Researcher: The target is a ferredoxin from Planctomycetota.

Target sequence: MAYYINADCIGCTICAKKCPVPCIWSNAVGQVAKPKEMHVIDPTLCIDCGVCATYCPVDCIQDETGIIRPKIEAKKRPVAIVHEDNCTGCEWCVDICPFNCLEMVEKESVDGEFFKIARDVRTKDCVACKLCEEVCVQKEAITIKWPDGEYCEEVGVPCTLENPNR

Starting minibinder: GGPSRSEVRRIAERYVREELPEEVREFMRENPNLIPLKYFVIDKIDRFMRENGISESLRFFLDRIIYRTLNREYRREYRRRQ

Predicted starting complex, target first:
């Protein structure tokens, strides 16, 4: 159904800040995430991306099946990678990214034409939500990759599964 | 068989100039989100390839021509809704 924050929440606000929708608040009416208050995921807006759980310092976030998904340390997190040779230049990944991790740059094709391609310019802000991968019109032009080079392969499936860099 | 690379460019540029933009605008009036639009456009390109006998080996070349124009139409319509 949706990810769920249990009663161990300490109100650190990190999950709210990293939610790509956003859909996490301490006060749903004002859409506000105040420190030191319990946070709640709006189940009508949650897209099951799993990002919130990977940032939770107390591991209090359960996936849609009720399983706690633990924090992933910053150095072990996956990020979106653009395979520039596969990019068709539609720009939709730039438009959809909630954290502005991508920009278009000009590149010369093998045919000698100039076209725009997407490039990672702020990978430190990437939460690996997969929205850019999902909107991409070209198979495998954008992938989510763990630091050890393994792909987080299933489109639309969170990268909260086991890898922490085998 | 099928059209050459230069013939594909010519008919694709005509398609994106004369037909596809209105189809996209009409679709976006009821479906403003990018992911439904993506699937709509993929279907239109597949149909265009079948109708013109375009080889799969030219799909990437064709996609580059078509999606370049679609970005302009999407952004124009997105801004109108802001």
């Amino acid at each position: 159904m949706a990810y769920y924050i249990n009663a161990d929440c300490i109100g650190c606000t990190i999950c709210a800040k990293k939610c790509p929708v956003p859909c996490i608040w301490s006060n749903a009416v004002g859409q506000v995430a105040k420190p030191k208050e319990m946070h709640v995921i709006d189940p009508t807006l949650c897209i099951d991306c799993g990002v919130c759980a990977t940032y939770c310092p107390v591991d209090c976030i359960q996936d849609e099946t009720g399983i706690i998904r633990p924090k992933i340390e910053a150095k072990k997190r996956p990020v979106a990678i653009v395979h520039e040779d596969n990019c068709t230049g539609c720009e939709w990944c730039v438009d959809i990214c909630p954290f502005n991790c991508l920009e278009m740059v000009e590149k010369e094709s093998v045919d000698g034409e100039f076209f725009k391609i997407a490039r990672d310019v702020r990978t430190k802000d990437c939460v690996a939500c997969k929205l850019c991968e999902e909107v991409c019109v070209q198979k495998e032009a954008i992938t989510i990759k763990w630091p050890d080079g393994e792909y987080c392969e299933e489109v639309g499936v969170p990268c909260t599964l086991e890898n922490p860099n085998r | 068989g099928g059209p050459s690379r230069s013939e594909v460019r010519r008919i694709a540029e005509r398609y994106v100039r004369e037909e596809l933009p209105e189809e996209v605008r009409e679709f976006m009036r009821e479906n403003p989100n990018l992911i439904p639009l993506k699937y709509f456009v993929i279907d239109k390109i597949d149909r265009f390839m079948r109708e013109n006998g375009i080889s799969e080996s030219l799909r990437f070349f064709l996609d580059r021509i078509i999606y370049r124009t679609l970005n302009r139409e999407y952004r124009r319509e997105y801004r109108r809704r802001q």

Every structure and change in binding here is a prediction, not a measurement.

How does R64Q change predicted binding?

Modeller: It leaves it about as is. In the binder's third helix, Arg64 rests against target Phe115, whereas Gln64 meets target Thr88. Binder Asp63 gains a hydrogen bond to target Gln138, which may compensate. The starting design remains the baseline.

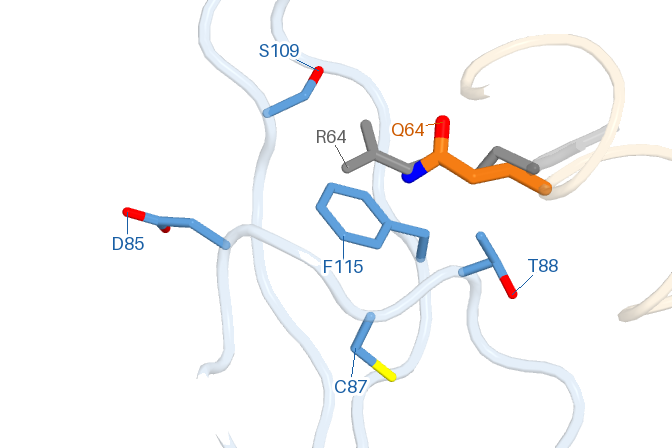
R64Q near target Thr88 and Phe115, with the old side chain gray, the new one orange and target residues blue. Only one of the repeated predictions is pictured each time, with dashes for its possible hydrogen bonds; the text goes by what most predictions agree on, which may be fewer bonds.

Researcher: Does I42V leave predicted binding unchanged?

Modeller: No, it goes up. Ile42, in the second helix, has no lasting target contact, but the smaller Val42 reaches target Val137. Trimming a carbon may let these hydrophobic surfaces fit together, although binder Lys38 stops packing against target Cys136. This becomes the baseline.

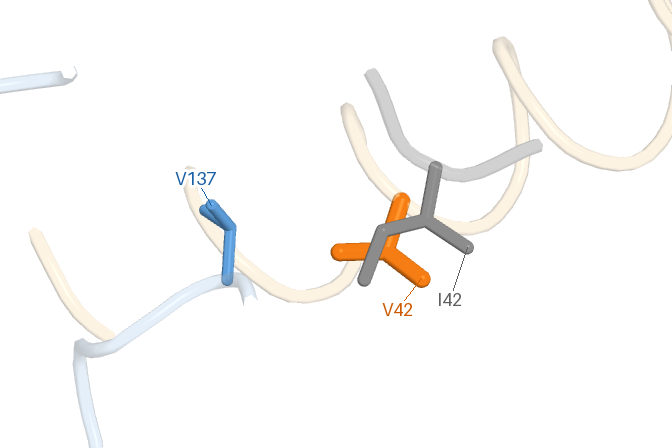
I42V beside target Val137.

Researcher: How does P36A/R47N/F60R/Y67L fare against the baseline?

Modeller: It is predicted to fare worse. In the third helix, Phe60 covers target Asn86, Cys87 and Thr88; Arg60 hydrogen-bonds to Asn86 and touches Gln138, but leaves the other two. Leu67 lacks Tyr67's contact with target Trp92. Positions 36 and 47 make no steady contact. Losing aromatic packing may hurt, but no mutation is isolated.

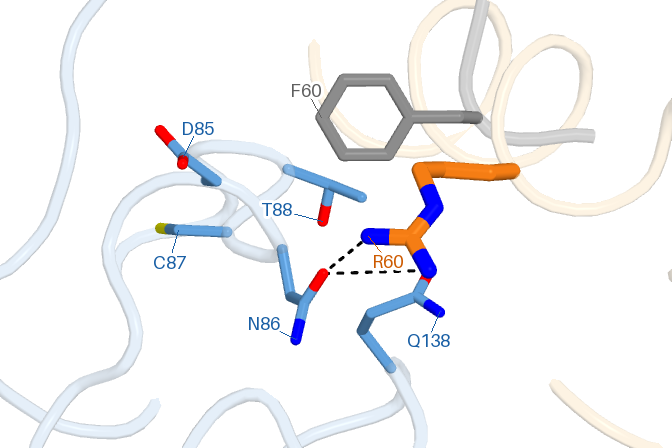
F60R near target Asn86, Cys87, Thr88 and Gln138.

Researcher: What does R64L do to modelled binding?

Modeller: It erodes it sharply, leaving no reliable placement. In this baseline, Arg64 hydrogen-bonds to the backbone of target Cys87 and lies against Thr88 and Phe115. Leucine's side chain is shorter and cannot donate that bond, which may explain the loss.

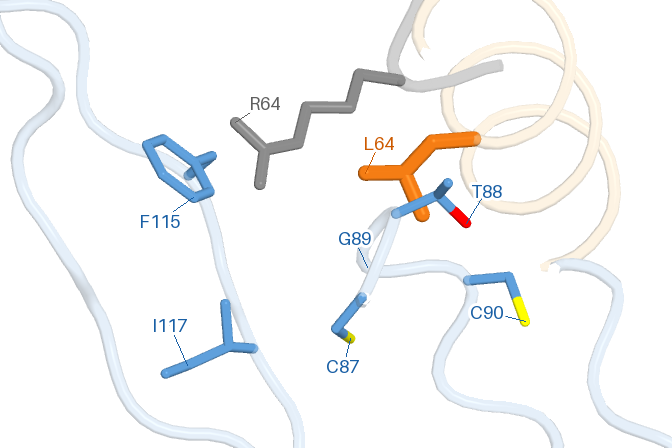
R64L laid onto the earlier pose, near target Cys87, Thr88 and Phe115.

Researcher: Is predicted binding unchanged by R64D?

Modeller: No, it goes down. Asp64 only grazes target Thr88, and the salt bridges from binder Arg5 and Arg9 to target Asp111 and Glu113 disappear. A short, negative side chain probably suits this acidic neighbourhood poorly.

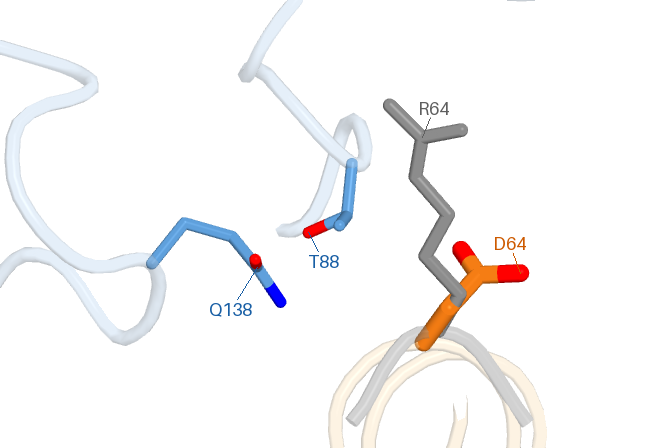
R64D near target Thr88 and Gln138, with the old binder laid onto the new pose.

Researcher: How does T69E compare with the baseline?

Modeller: It is predicted to do worse. Neither side chain at this third-helix position steadily touches the target. Binder Val42 loses target Val137 and binder Asn71 loses target Glu91, but the contacts don't show why.

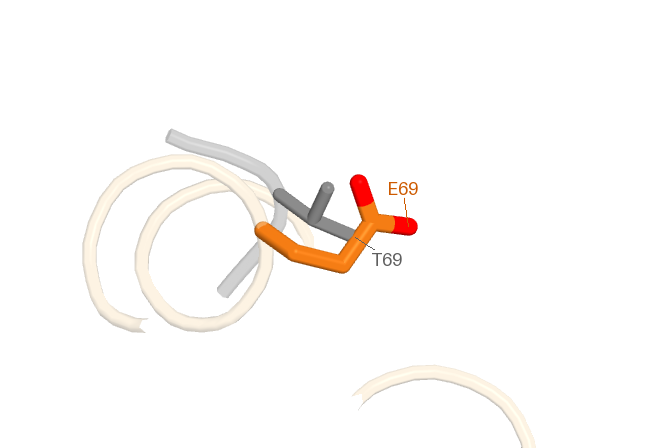
T69E, with no target residue close enough to draw.

Researcher: Explain briefly how L34R/K38H/F60L/Y74F changes binding.

Modeller: Predicted binding falls steeply, with no trustworthy pose. In the baseline, Leu34 sits against target Trp92, Ile96 and Val135, a hydrophobic patch unlikely to welcome arginine. Lys38 lies along target Trp92, Val135 and Val137 while hydrogen-bonding to the backbone of Glu134 and Cys136, a reach histidine probably lacks. Phe60 and Tyr74 also contact the target, so the cause stays unresolved.

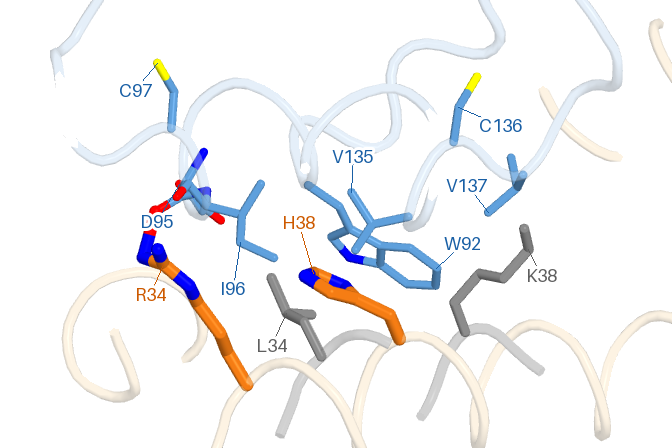
K38H and L34R near target Trp92, Ile96, Val135 and Val137.

Researcher: Does R64N leave modelled binding as it is?

Modeller: No, it drops. Asn64 keeps target Thr88 but loses Phe115 and the bond to Cys87's backbone, and the binder's Arg5 salt bridge goes too. Since glutamine is tolerated in the starting design, length and hydrogen-bonding ability may matter more here than positive charge.

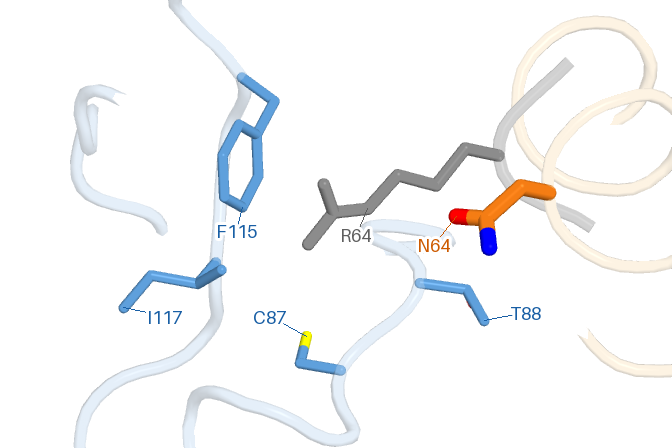
R64N near target Cys87, Thr88 and Phe115.

Researcher: How does Y39D/F60Y/R64F/N71T fare against the baseline?

Modeller: Far worse in the prediction, which cannot place it with confidence. Asp39 puts a negative charge where Tyr39 skims target Glu134, and Phe64 cannot make arginine's backbone bond. Tyr60 and Thr71 alter residues that meet target Thr88 and Glu91, respectively. Any could contribute.

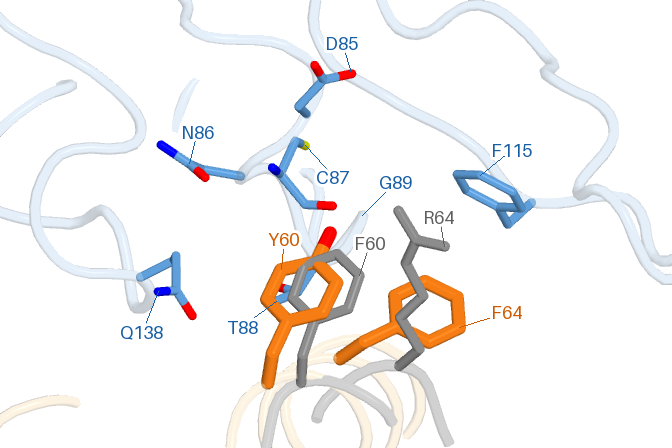
F60Y and R64F laid onto the earlier pose, near target Asn86, Thr88 and Phe115.

Researcher: What effect does I35L have on predicted binding?

Modeller: It weakens it. In the second helix, both side chains meet target Ile96, Glu134 and Val135, but binder Val42 loses target Val137. Leucine's different branching may nudge the helix, though that is only an inference.

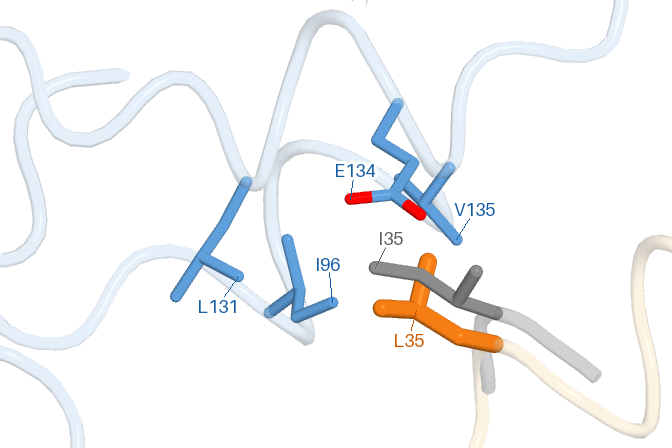
I35L beside target Ile96, Glu134 and Val135.

Researcher: Does Y15F/F60L/Y67F/E73A leave binding unchanged?

Modeller: No, predicted binding rises. Phe67 keeps tyrosine's contacts with target Cys90, Trp92 and Val137, so the hydroxyl seems dispensable on this nonpolar patch. Leu60 retains target Asn86 and Thr88 but loses Cys87, and binder Arg64 adds a hydrogen bond to target Asp85's backbone. Positions 15 and 73 have no steady contact. Credit cannot be divided, and the whole set enters the baseline.

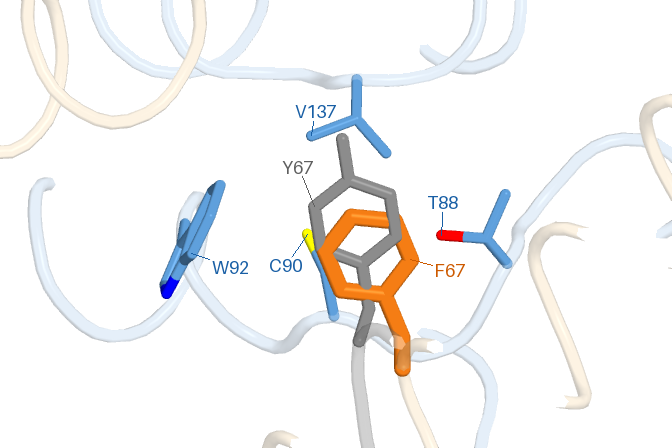
Y67F against target Cys90, Trp92 and Val137.

Researcher: How does L37H compare with that baseline?

Modeller: It is predicted to fare much worse, with no dependable pose. Leu37, in the second helix, presses against target Trp92. A polar imidazole is probably a poor substitute for leucine's hydrophobic surface against that ring.

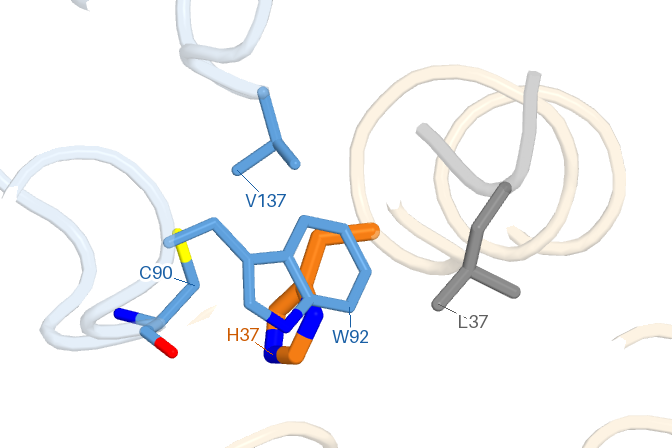
L37H laid onto the earlier pose, near target Cys90, Trp92 and Val137.

Researcher: How does N71Y change modelled binding?

Modeller: It boosts it. Asn71, in the third helix, hydrogen-bonds to the backbone of target Gly89 and Cys90, whereas Tyr71 merely brushes Glu91. Binder Tyr74 now bonds to that Cys90 backbone instead, so the benefit may come through the neighbour. N71Y joins the baseline.

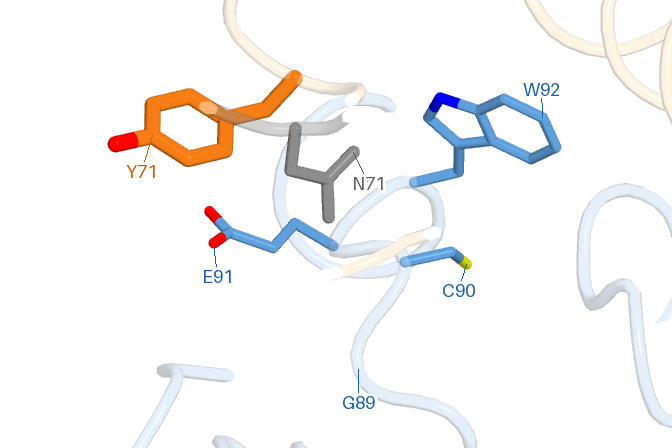
N71Y near target Gly89, Cys90 and Glu91.

Researcher: Is predicted binding the same with E23D/F67Y/T69E/Y71N?

Modeller: No, it declines. Tyr67 keeps phenylalanine's partners and Asn71 touches target Cys90 and Glu91, but binder Tyr74 loses its Cys90 bond. Binder Leu34 trades target Asp95 and Ile96 for Val135. Positions 23 and 69 make no steady contact. The result fits the earlier single mutations at 69 and 71 without isolating either.

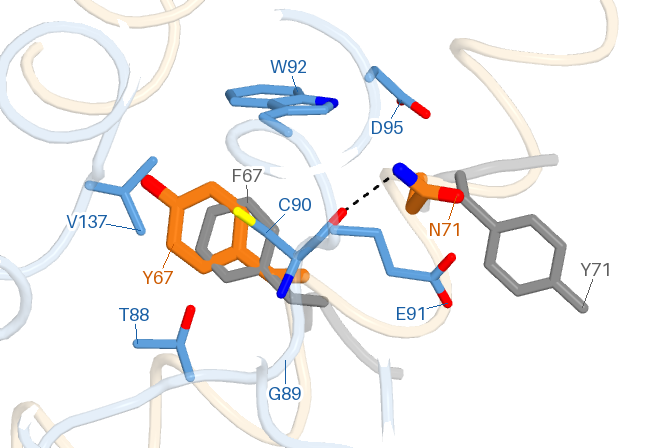
F67Y and Y71N near target Cys90, Glu91 and Trp92.

Researcher: How does V42Q/F67Y/Y71N/R81L fare against the baseline?

Modeller: Far worse, by prediction. Gln42 replaces valine's packing against target Val137 with a bond to its backbone. Asn71 hydrogen-bonds to target Cys90 and Glu91, Tyr67 keeps the same partners, and position 81 has no steady contact. Binder Leu34 loses target Asp95 and Ile96, and Leu60 loses Thr88. The new bonds may not repay the lost packing.

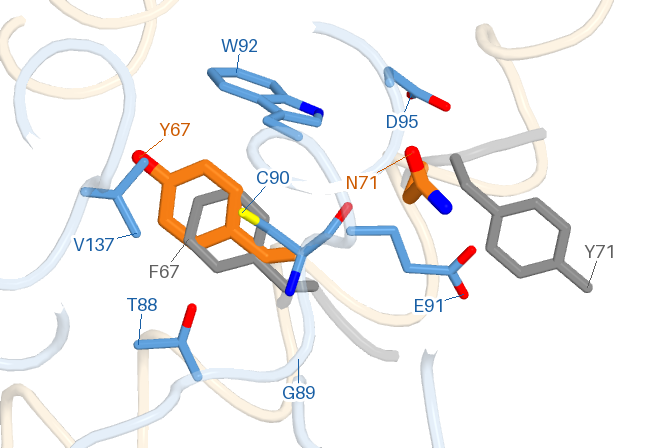
F67Y and Y71N with target Cys90, Glu91, Trp92 and Val137.

Researcher: What does R75Y do to predicted binding?

Modeller: It lowers it. Arg75, in the third helix, forms salt bridges with target Glu91 and Asp95. Tyr75 touches Trp92 and hydrogen-bonds to Asp95, but lacks the charge that presumably suits this acidic pair. Binder Tyr74 also loses its bonds to target Cys90 and Trp92.

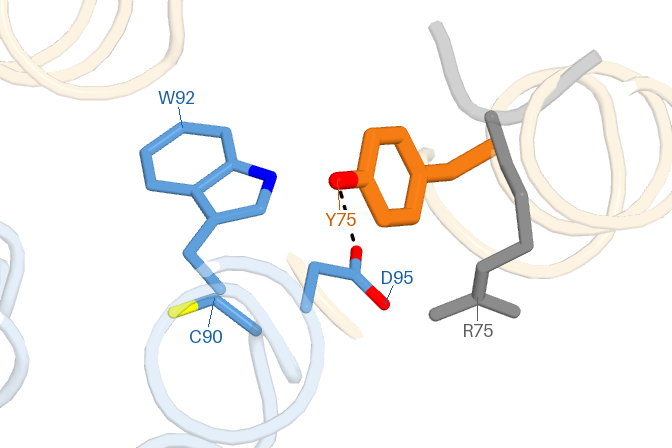
R75Y near target Trp92 and Asp95, with the old binder laid onto the new pose.

Researcher: Does L37I/R64Q/L70A/R79K leave binding unchanged?

Modeller: No, predicted binding plunges and the placement becomes uncertain. Leu37 and, lightly, Leu70 touch target Trp92, so these mutations may disturb the packing around it. Arg64's bonds to the target backbone and Arg79's salt bridge with target Asp95 are also at stake. Even conservative swaps can be costly together, and none is singled out.

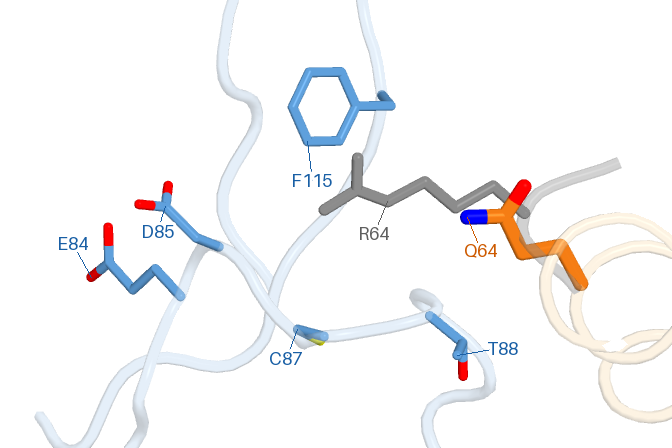
R64Q near target Asp85, Cys87, Thr88 and Phe115.

Researcher: How does Y74Q compare with the baseline?

Modeller: It is predicted to fare worse. Tyr74 lies against target Trp92 and hydrogen-bonds to it, to Asp95 and to Cys90's backbone. Gln74 keeps only the Trp92 bond, suggesting that this site wants a ring as well as a polar tip.

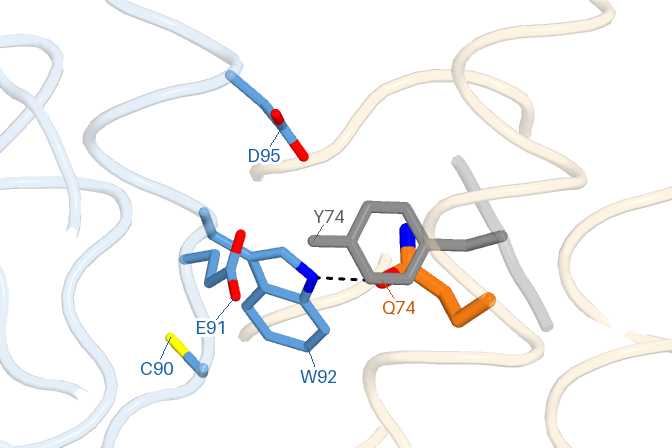
Y74Q near target Cys90, Trp92 and Asp95.

Researcher: Which design is best overall?

Modeller: The one carrying Y15F/I42V/F60L/Y67F/N71Y/E73A. It is predicted to bind far better than the start, with a confidently modelled interface.

Final sequence: GGPSRSEVRRIAERFVREELPEEVREFMRENPNLIPLKYFVVDKIDRFMRENGISESLRLFLDRIIFRTLYRAYRREYRRRQ

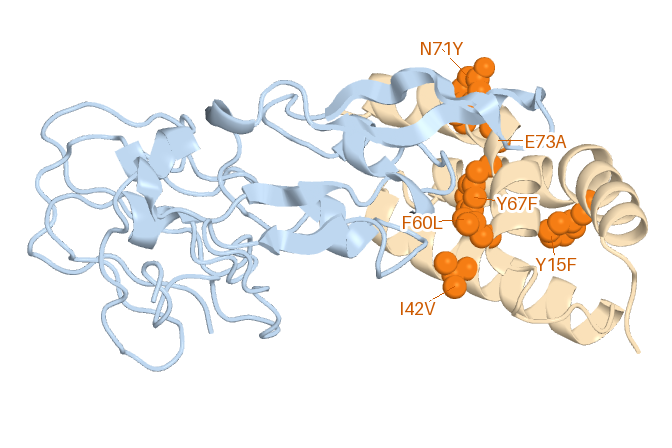
The final complex, with the target pale blue, the binder pale orange and side chains that differ from the start as orange spheres.

Researcher: What does this target want from a binder?

Modeller: The predictions favor a hydrophobic cradle around target Trp92, built from binder Leu34, Leu37, Val41, Phe67 and Tyr74, with Tyr74 also supplying hydrogen bonds. Beside it, they favor the branched Ile35 against target Ile96 and Val135, and the small Val42 against target Val137. Binder Leu60 meets target Thr88, and tyrosine beats asparagine at 71 despite little direct contact.

Long polar side chains complete the interface. Binder Lys38 and Arg64 reach the target's backbone, Arg75 and Arg79 pair with target Asp95, and Arg5 and Arg9 pair with target Asp111 and Glu113.

The predictions argue against histidine at 37, short or purely hydrophobic side chains at 64, and giving up the ring at 74 or the charge at 75. Even leucine at 35 and glutamate at the noncontacting position 69 are disfavored, so neither a subtle swap nor a site off the interface is automatically safe.